Mutations at the interface of a minibinder and a CBS domain-containing protein

The target was a CBS domain-containing protein from unclassified Chloroflexota, and the sequence used may represent one domain of it. The site comprised two largely hydrophobic helical segments and nearby loops, including a basic stretch near the N terminus.

Target sequence: MTGHLRISKRTRVGEVHGRLDIEPVVVGVDEDLISAARRPMAQPGTRLLAVVDAEGRLVGVLPVLRLVEEIVARVSPEELMAEVTDLESAGRFGREVGAHVCRDLMGPPVHLTRDSTVADAFRAMHEHQYSGLPVVDDQMQVVGYVDLLELALRYLDQLPASSAPEALPS

Starting design, a helical minibinder of 84 residues: MSKKEIKELRKNVKLIMSLLKNGYKEVIKEILSDFEFEFKIVSLFMLKEEFEETGGEDFDEDDEFFAKVFLKGMKKVIKGLKNR

The predicted pose of the binder on its target:
Amino acid sequence: MTGHLRISKRTRVGEVHGRLDIEPVVVGVDEDLISAARRPMAQPGTRLLAVVDAEGRLVGVLPVLRLVEEIVARVSPEELMAEVTDLESAGRFGREVGAHVCRDLMGPPVHLTRDSTVADAFRAMHEHQYSGLPVVDDQMQVVGYVDLLELALRYLDQLPASSAPEALPS
Amino acid sequence: MSKKEIKELRKNVKLIMSLLKNGYKEVIKEILSDFEFEFKIVSLFMLKEEFEETGGEDFDEDDEFFAKVFLKGMKKVIKGLKNR
């Protein structure tokens, strides 16, 4: 579908993912959480990180919100750390208490394949309460991303532009 | 779902699609930051496509799932439209 994206429940993810205006954000399973948190800044619409091993195989997924919550939690004991006395102690406390790498925080490698249907994608996203999912090939390599919001926006953008909201049926 | 319920669902899907076509598109884009609302919008389009393709005669378990998601999220919107 090069110029017209028509998506039904039966449409294959392989026909869809390359047409959405969104790319996967990939992080390493042993990548530290601070480094991983910087990665989505270039693609803020991608709200689930694909976590891969050294061979590029999907081994987990990591919601960006979960990552931000964990980083904030390291700072949230600020009052307790101030009672422990200083900034140096706060740094050591953060390193020792929280998760350190994506492996520590990621969830199972929930994914789609090119043969998945849009209905399959919708169910999987709804079941896990994810805004999108990575698409992988037969070797578990990340080849795309399907996003719930981008699907909705693609449909809305295909509708004719309108200038007359007072024409609203009553 | 009964045939009666499917017919009512089709009417509600048509109503919301009409509003989108008639100028609410940009407003809906601005409010699509609510994750639950995103699910409801996608379910709307899946139902619309199915009604256009089959008239609802081949309604299956996927369509029922879309309907549940659509209807739960759209009750407030439909009620507001009736109040004008």

In the starting model, binder helix 3 lay across target F122, L148, A152 and Y155, while helix 4 met target A119, F122, R123 and H126. Acidic binder residues faced target R6, K9 and R10. All structures were computed, and each outcome reflects a prediction about the interface rather than a measured affinity. Mutations always refer to the binder, and each variant was made from, and compared with, the best design so far.

F39M+F45Y+M46L was predicted to bind better than the starting design. Binder M39 kept target F122, H126 and L148 but lost M125. Y45 stayed against target Y155 and exchanged contact with L156 and L159 for a hydrogen bond to Q158, while L46 left target I7 and Y155 and reached F122. Binder E52 also gained a salt bridge to target R6. The gain could not be assigned to any one mutation, and all three were carried forward.

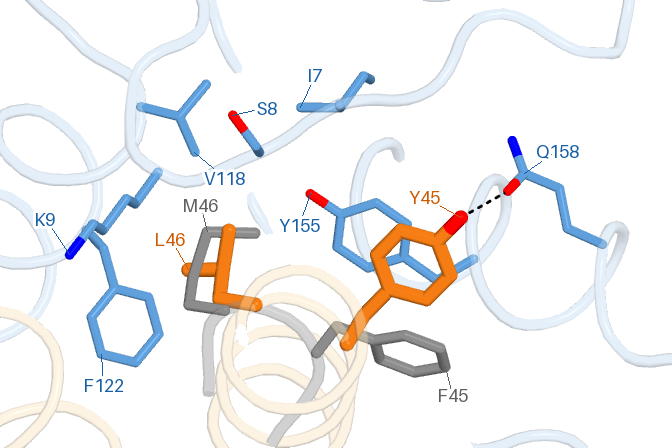
M46L and F45Y near target I7, S8, V118, F122, Y155 and Q158, with old side chains in gray, new ones in orange and target residues in blue. In every panel, a dashed line is a polar contact in that particular model; some don't hold up in repeat predictions, and the text doesn't count them.

With I41L, predicted affinity fell. The isoleucine had rested against target A152 and L156, whereas leucine met L149, L153 and L156. Binder L20, K21 and K25 also lost their respective contacts with target L159, P160 and L156, suggesting that the altered branching disturbed the seating of neighboring helices.

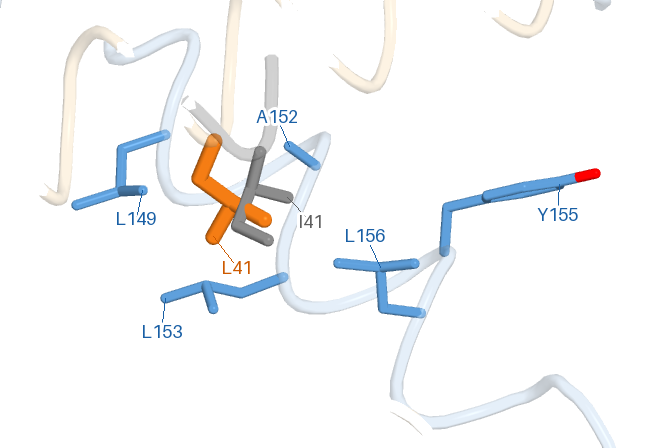
I41L beside target L149, A152, L153 and L156.

F35Y+D60N+F66W came out far behind in the prediction. Binder F35 had contacted target Q129 and L148, D60 had paired with target K9, and F66 had lain against target K9, A119 and F122. The variant could not be placed reliably, so crowding by the larger rings and loss of the charge remained only possible explanations.

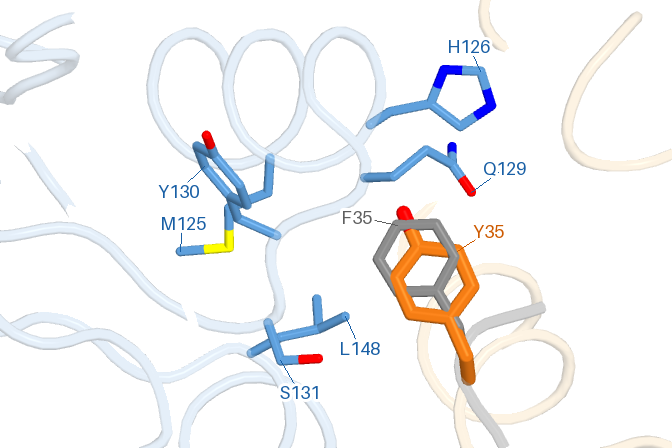
F35Y with target H126, Q129, Y130 and L148.

Computed binding went down with R10A+M39L+E49H. Binder position 10 had no consistent target contact before or after, and L39 kept the same partners as methionine. The clearest change was at binder position 49, where a salt bridge to target R6 gave way to marginal contact with R6 and I7, although its effect was not isolated.

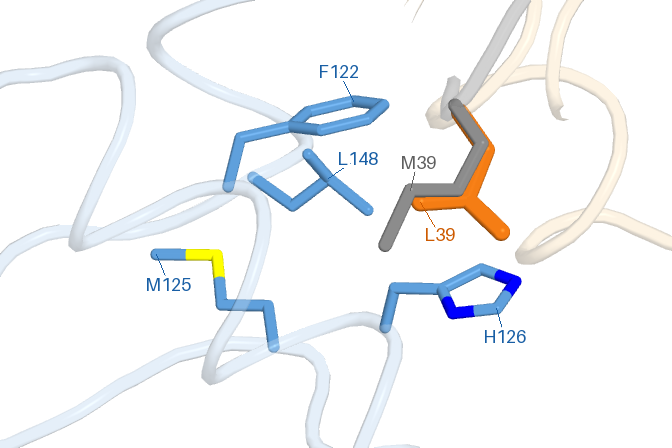
M39L among target F122, M125, H126 and L148.

K14D+F35Q+F66A was predicted to bind worse. Binder Q35 retained target Q129 but lost L148, and A66 only grazed target F122, leaving K9 and A119. Position 14 stayed off the interface. The binder shifted, and new contacts, including a hydrogen bond from its E38 to target S131, apparently did not make up for the missing aromatic rings.

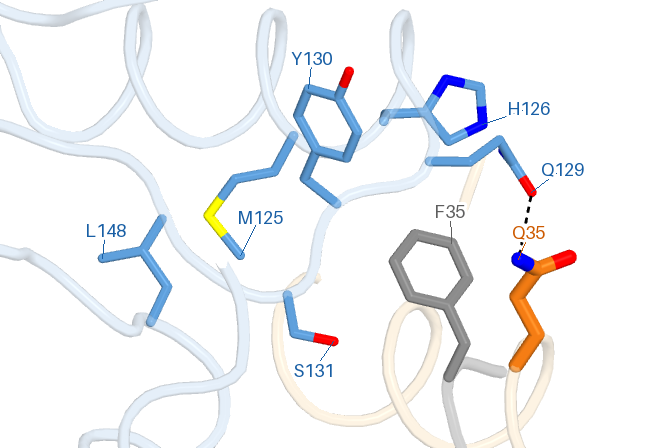
F35Q near target Q129, Y130, S131 and L148.

For F37M+D58P+F66L, predicted binding was weaker. Binder position 37 lost target L156, position 58 lost a faint contact with target K9, and L66 reached target F122 but no longer K9 or A119. The binder again shifted. Leucine probably could not span the surface covered by F66, though the other mutations may also have contributed.

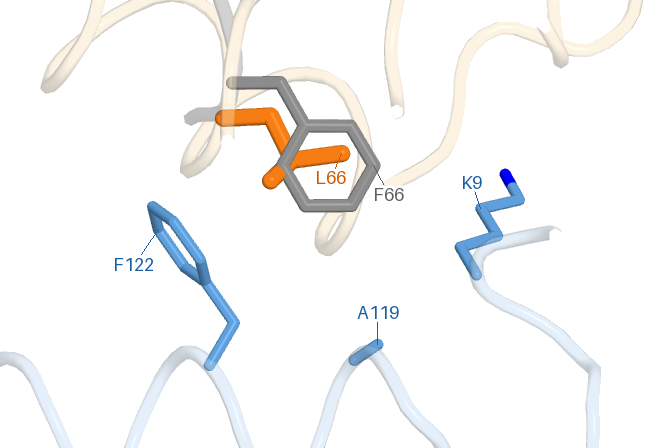
F66L with target K9, A119 and F122.

Predicted affinity fell sharply with K25V+Y45L+F65I. Beforehand, binder K25 had touched target L156, Y45 had engaged target Y155 and Q158, and F65 had covered target F122, R123 and H126. No dependable model of the new complex emerged. Replacing broad rings with smaller branched side chains may have removed needed packing.

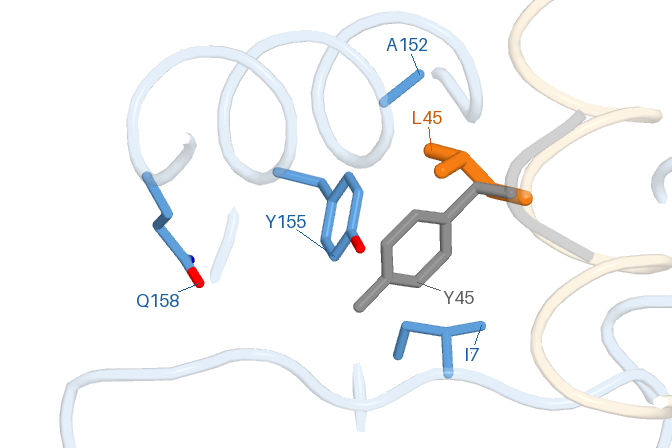
Y45L near target I7, A152, Y155 and Q158.

F35V+E38Y+E49I was predicted to bind much worse. It shortened the binder side chain facing target Q129 and L148 and removed the acids that had paired with target R47 (binder E38) and R6 (binder E49). Its placement on the target was too uncertain to describe new contacts or to tell which change mattered.

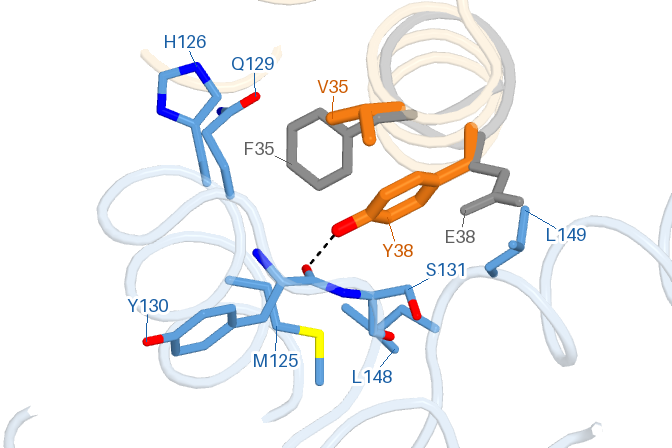
E38Y and F35V beside target Q129, S131, L148 and L149.

With E49Q, predicted affinity rose sharply. Glutamate had formed a salt bridge with target R6, whereas glutamine hydrogen-bonded to the backbone of target I7 and lay against S8. An unfavorable approach of binder K48 to target R6 also disappeared, as did contact between binder L46 and target V118. An amide can donate as well as accept hydrogen bonds, which probably suited this loop backbone better than a carboxylate. Q49 was carried forward.

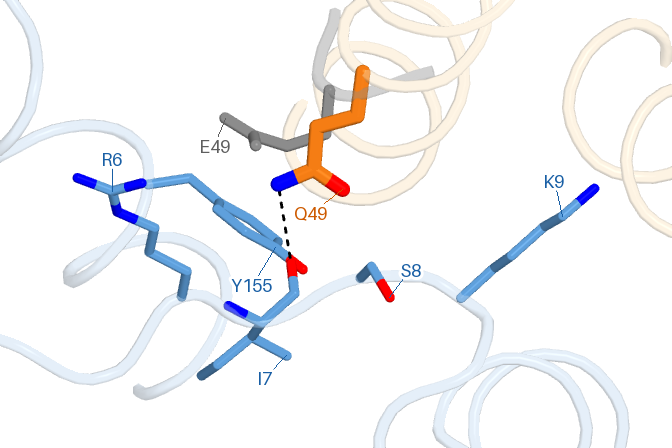
E49Q with target R6, I7, S8, K9 and Y155.

K21E+Y24F+F66I came out far behind the Q49 design in the prediction. Binder E21 settled against target P160, which lysine had only brushed, and F24 gained target P165 and L168. However, I66 kept only target F122, and binder Y45, whose hydrogen bond by then went to the backbone of target Y155, switched to that of I7. The reduced coverage at position 66 was a plausible, unproven cause.

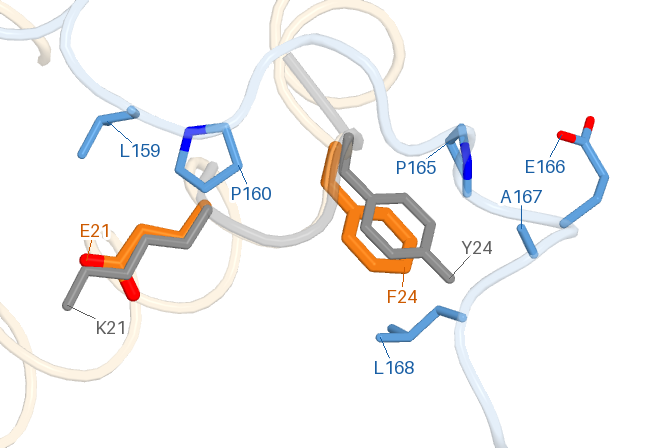
K21E and Y24F near target L159, P160, P165 and L168.

Computed binding went down with L44M. The leucine had made no lasting target contact, while methionine reached target Y155, as did binder I41. At the same time, binder Y45 lost its hydrogen bond to the Y155 backbone and its contact with target L159. The added contact thus seemed to come at a neighbor's expense.

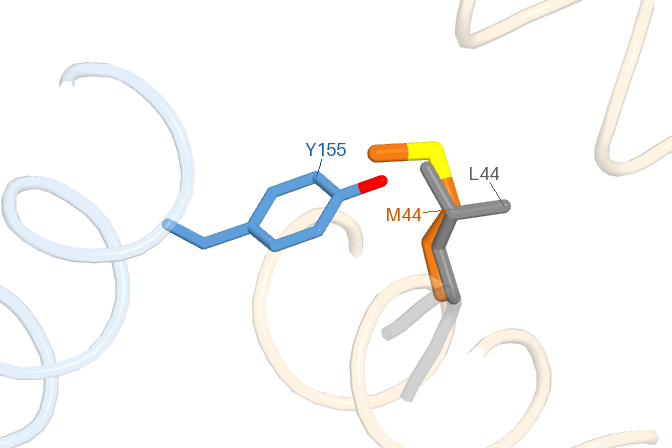
L44M beside target Y155.

For Y45D+V69I+I78M, predicted binding was much weaker. Binder Y45 had lain against target Y155 and L159, V69 against target F122 and H126, and I78 off the interface. The prediction gave no trustworthy arrangement of the complex. A short, charged aspartate would be expected to suit the nonpolar surroundings of position 45 poorly, but it was not tested alone.

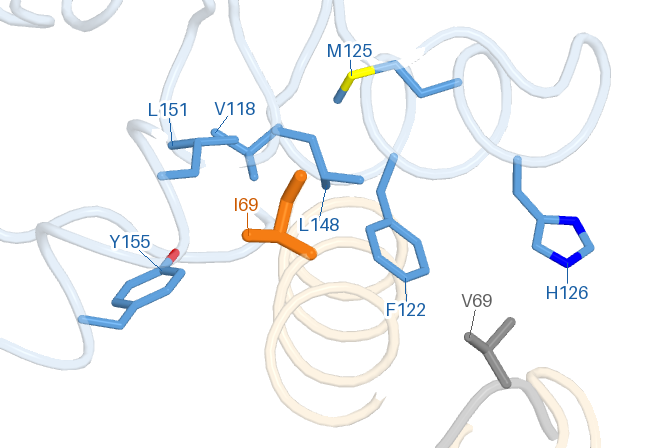
V69I, with the variant laid onto the earlier design's pose, near target F122, M125 and H126.

Y24F+V27E+Y45F was predicted to bind much better. Binder F24 contacted target P165, where tyrosine had lacked a stable partner, and position 27 remained off the interface. Restoring F45 removed the hydrogen bond to the target Y155 backbone, but the ring lay against Y155, Q158 and L159. Nonpolar rings may have suited this region, although Y24F and Y45 had each appeared in both a gain and a loss, and no mutation was isolated. All three were carried forward.

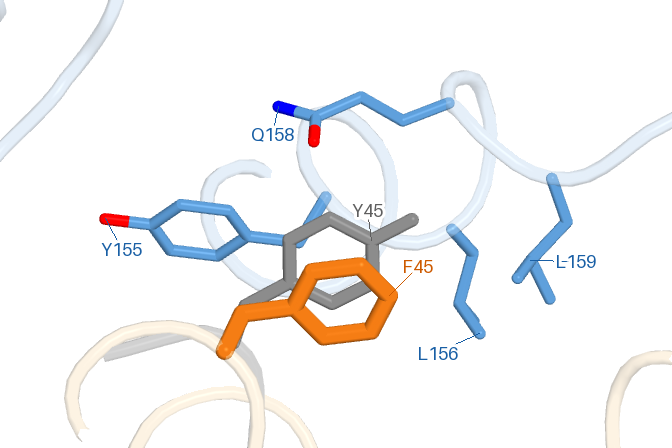
Y45F among target Y155, L156, Q158 and L159.

Computed binding went down steeply with E38Q+M39F+F66A. Binder Q38 still lay against target L148 and L149 but lost the salt bridge to R47, and A66 retained only a glancing contact with target F122. F39 had the same partners as M39, by then target F122, M125, H126 and L148, so the contacts pointed more toward positions 38 and 66.

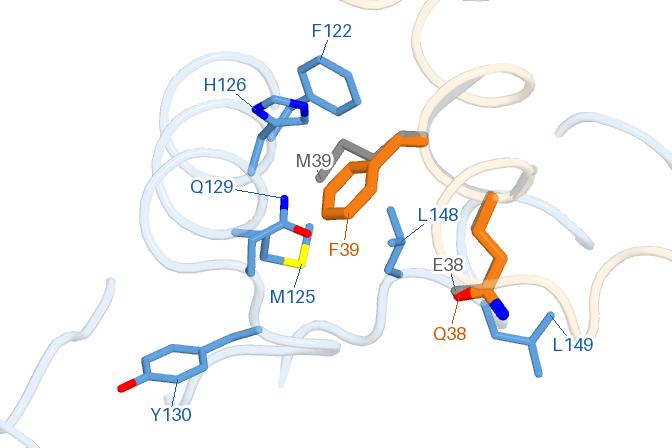
M39F and E38Q with target F122, M125, H126, L148 and L149.

E38K+L46Y+E53H gave much weaker predicted binding. Binder K38 put a positive charge beside target R47 in place of a salt bridge, and H53 gave up the pairing with target R10, scarcely reaching R6. Y46 added target I7 to S8 and K9, while binder positions 35, 38 and 39 all lost target L148. Poorer charge matching was a likely contributor.

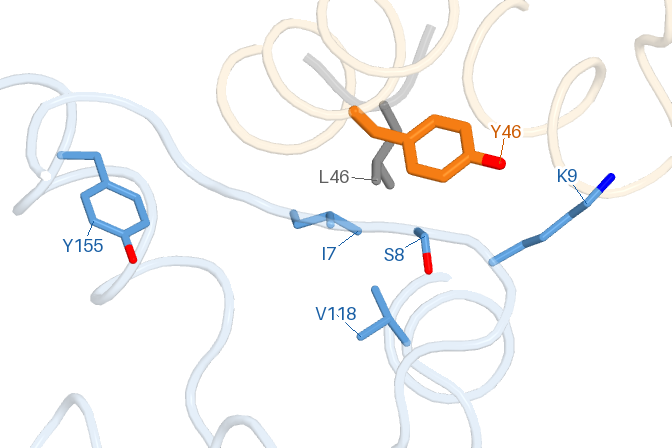
L46Y near target I7, S8, K9, V118 and Y155.

Q49L came out behind in the prediction. Leucine made nonpolar contact with target I7 and Y155 but could not keep the hydrogen bond to the I7 backbone, and binder E50 lost its salt bridge to target K9. This single mutation supported the inference that glutamine's polar contact was worth more here than added packing.

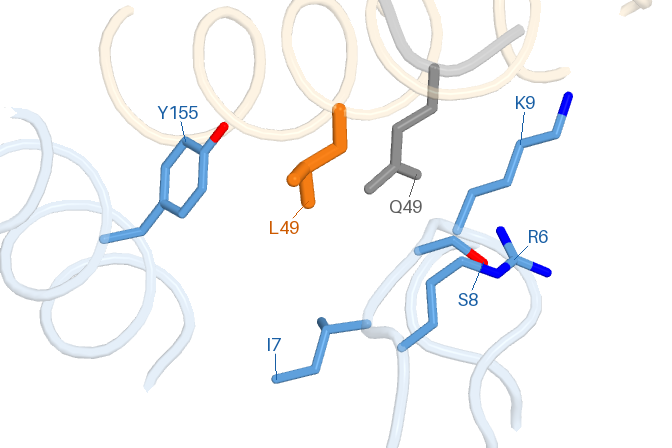
Q49L beside target R6, I7, S8, K9 and Y155.

With D63S, predicted affinity fell by a large margin. Aspartate had both rested against target K9 and formed a salt bridge with it, whereas serine offered only a hydrogen bond. New target contacts from binder K25 and K29 did not compensate. The negative charge appeared important, even though binder E50 and D60 also faced that lysine.

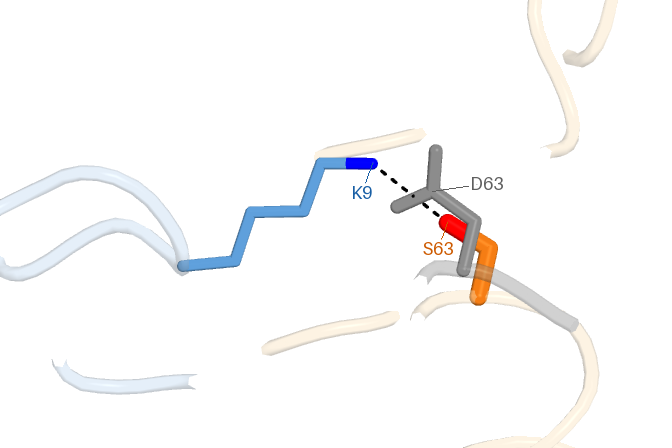
D63S with target K9.

M17F+L46F+F66R was predicted to bind far worse. Binder F17 firmed up a weak contact with target L159, and F46 added target I7 and V118. R66 still touched target K9 and F122, but it lost A119 and brought its positive charge close to K9. Repulsion and loss of the ring may have outweighed the added packing, though bulk at position 46 could also have been costly.

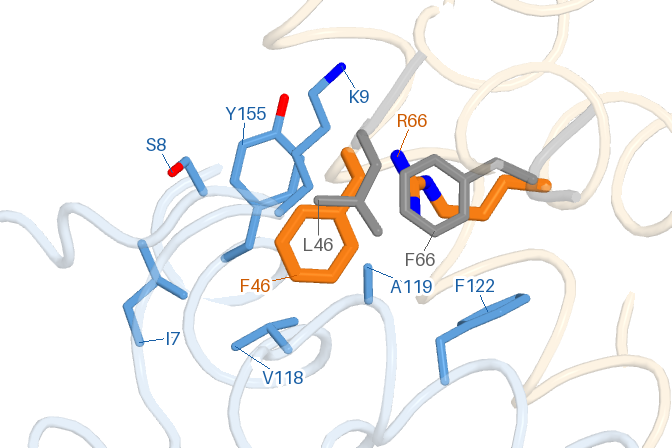
L46F and F66R among target I7, K9, V118, A119 and F122.

The best design overall was the one obtained with Y24F+V27E+Y45F. It differed from the start by Y24F+V27E+F39M+M46L+E49Q, had a confidently modelled interface and was predicted to bind far better than the starting design.

Final sequence: MSKKEIKELRKNVKLIMSLLKNGFKEEIKEILSDFEFEMKIVSLFLLKQEFEETGGEDFDEDDEFFAKVFLKGMKKVIKGLKNR

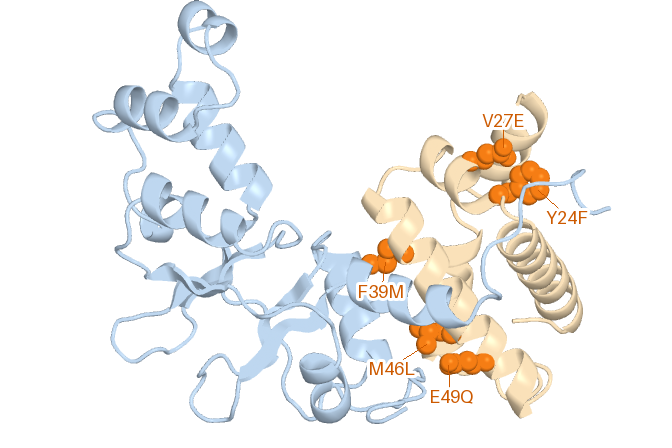
The whole final complex, with the target in pale blue, the binder in pale orange and side chains that differ from the start as orange spheres.

Taken together, the predictions favored a hydrophobic binder face over the target helices. On binder helix 3, F35, M39, I41, V42 and F45 covered the surface running from target F122 and L148 to Y155 and L159. On helix 4, F65, F66 and V69 gathered around target F122, and farther out binder F24 met target P165. Phenylalanine appeared best suited to binder positions 35 and 66, since every replacement there fell behind, although always alongside other mutations. With the same caveat, the results favored an aromatic ring at position 45 and leucine over a ring at 46.

Around that face, the predictions favored acids opposite the target's basic residues: binder E38 at target R47, E52 at R6, E50 and E53 at R10, D62 at R123, and E50, D60 and D63 at K9, with the most direct evidence for D63. Binder position 49 was the exception, where a neutral amide bonded to the target backbone did best. The predictions argued against placing positive charges beside target K9 or R47, shrinking the central aromatic residues, and adding hydrophobic contacts at binder positions 41, 44 or 49 that displaced existing interactions.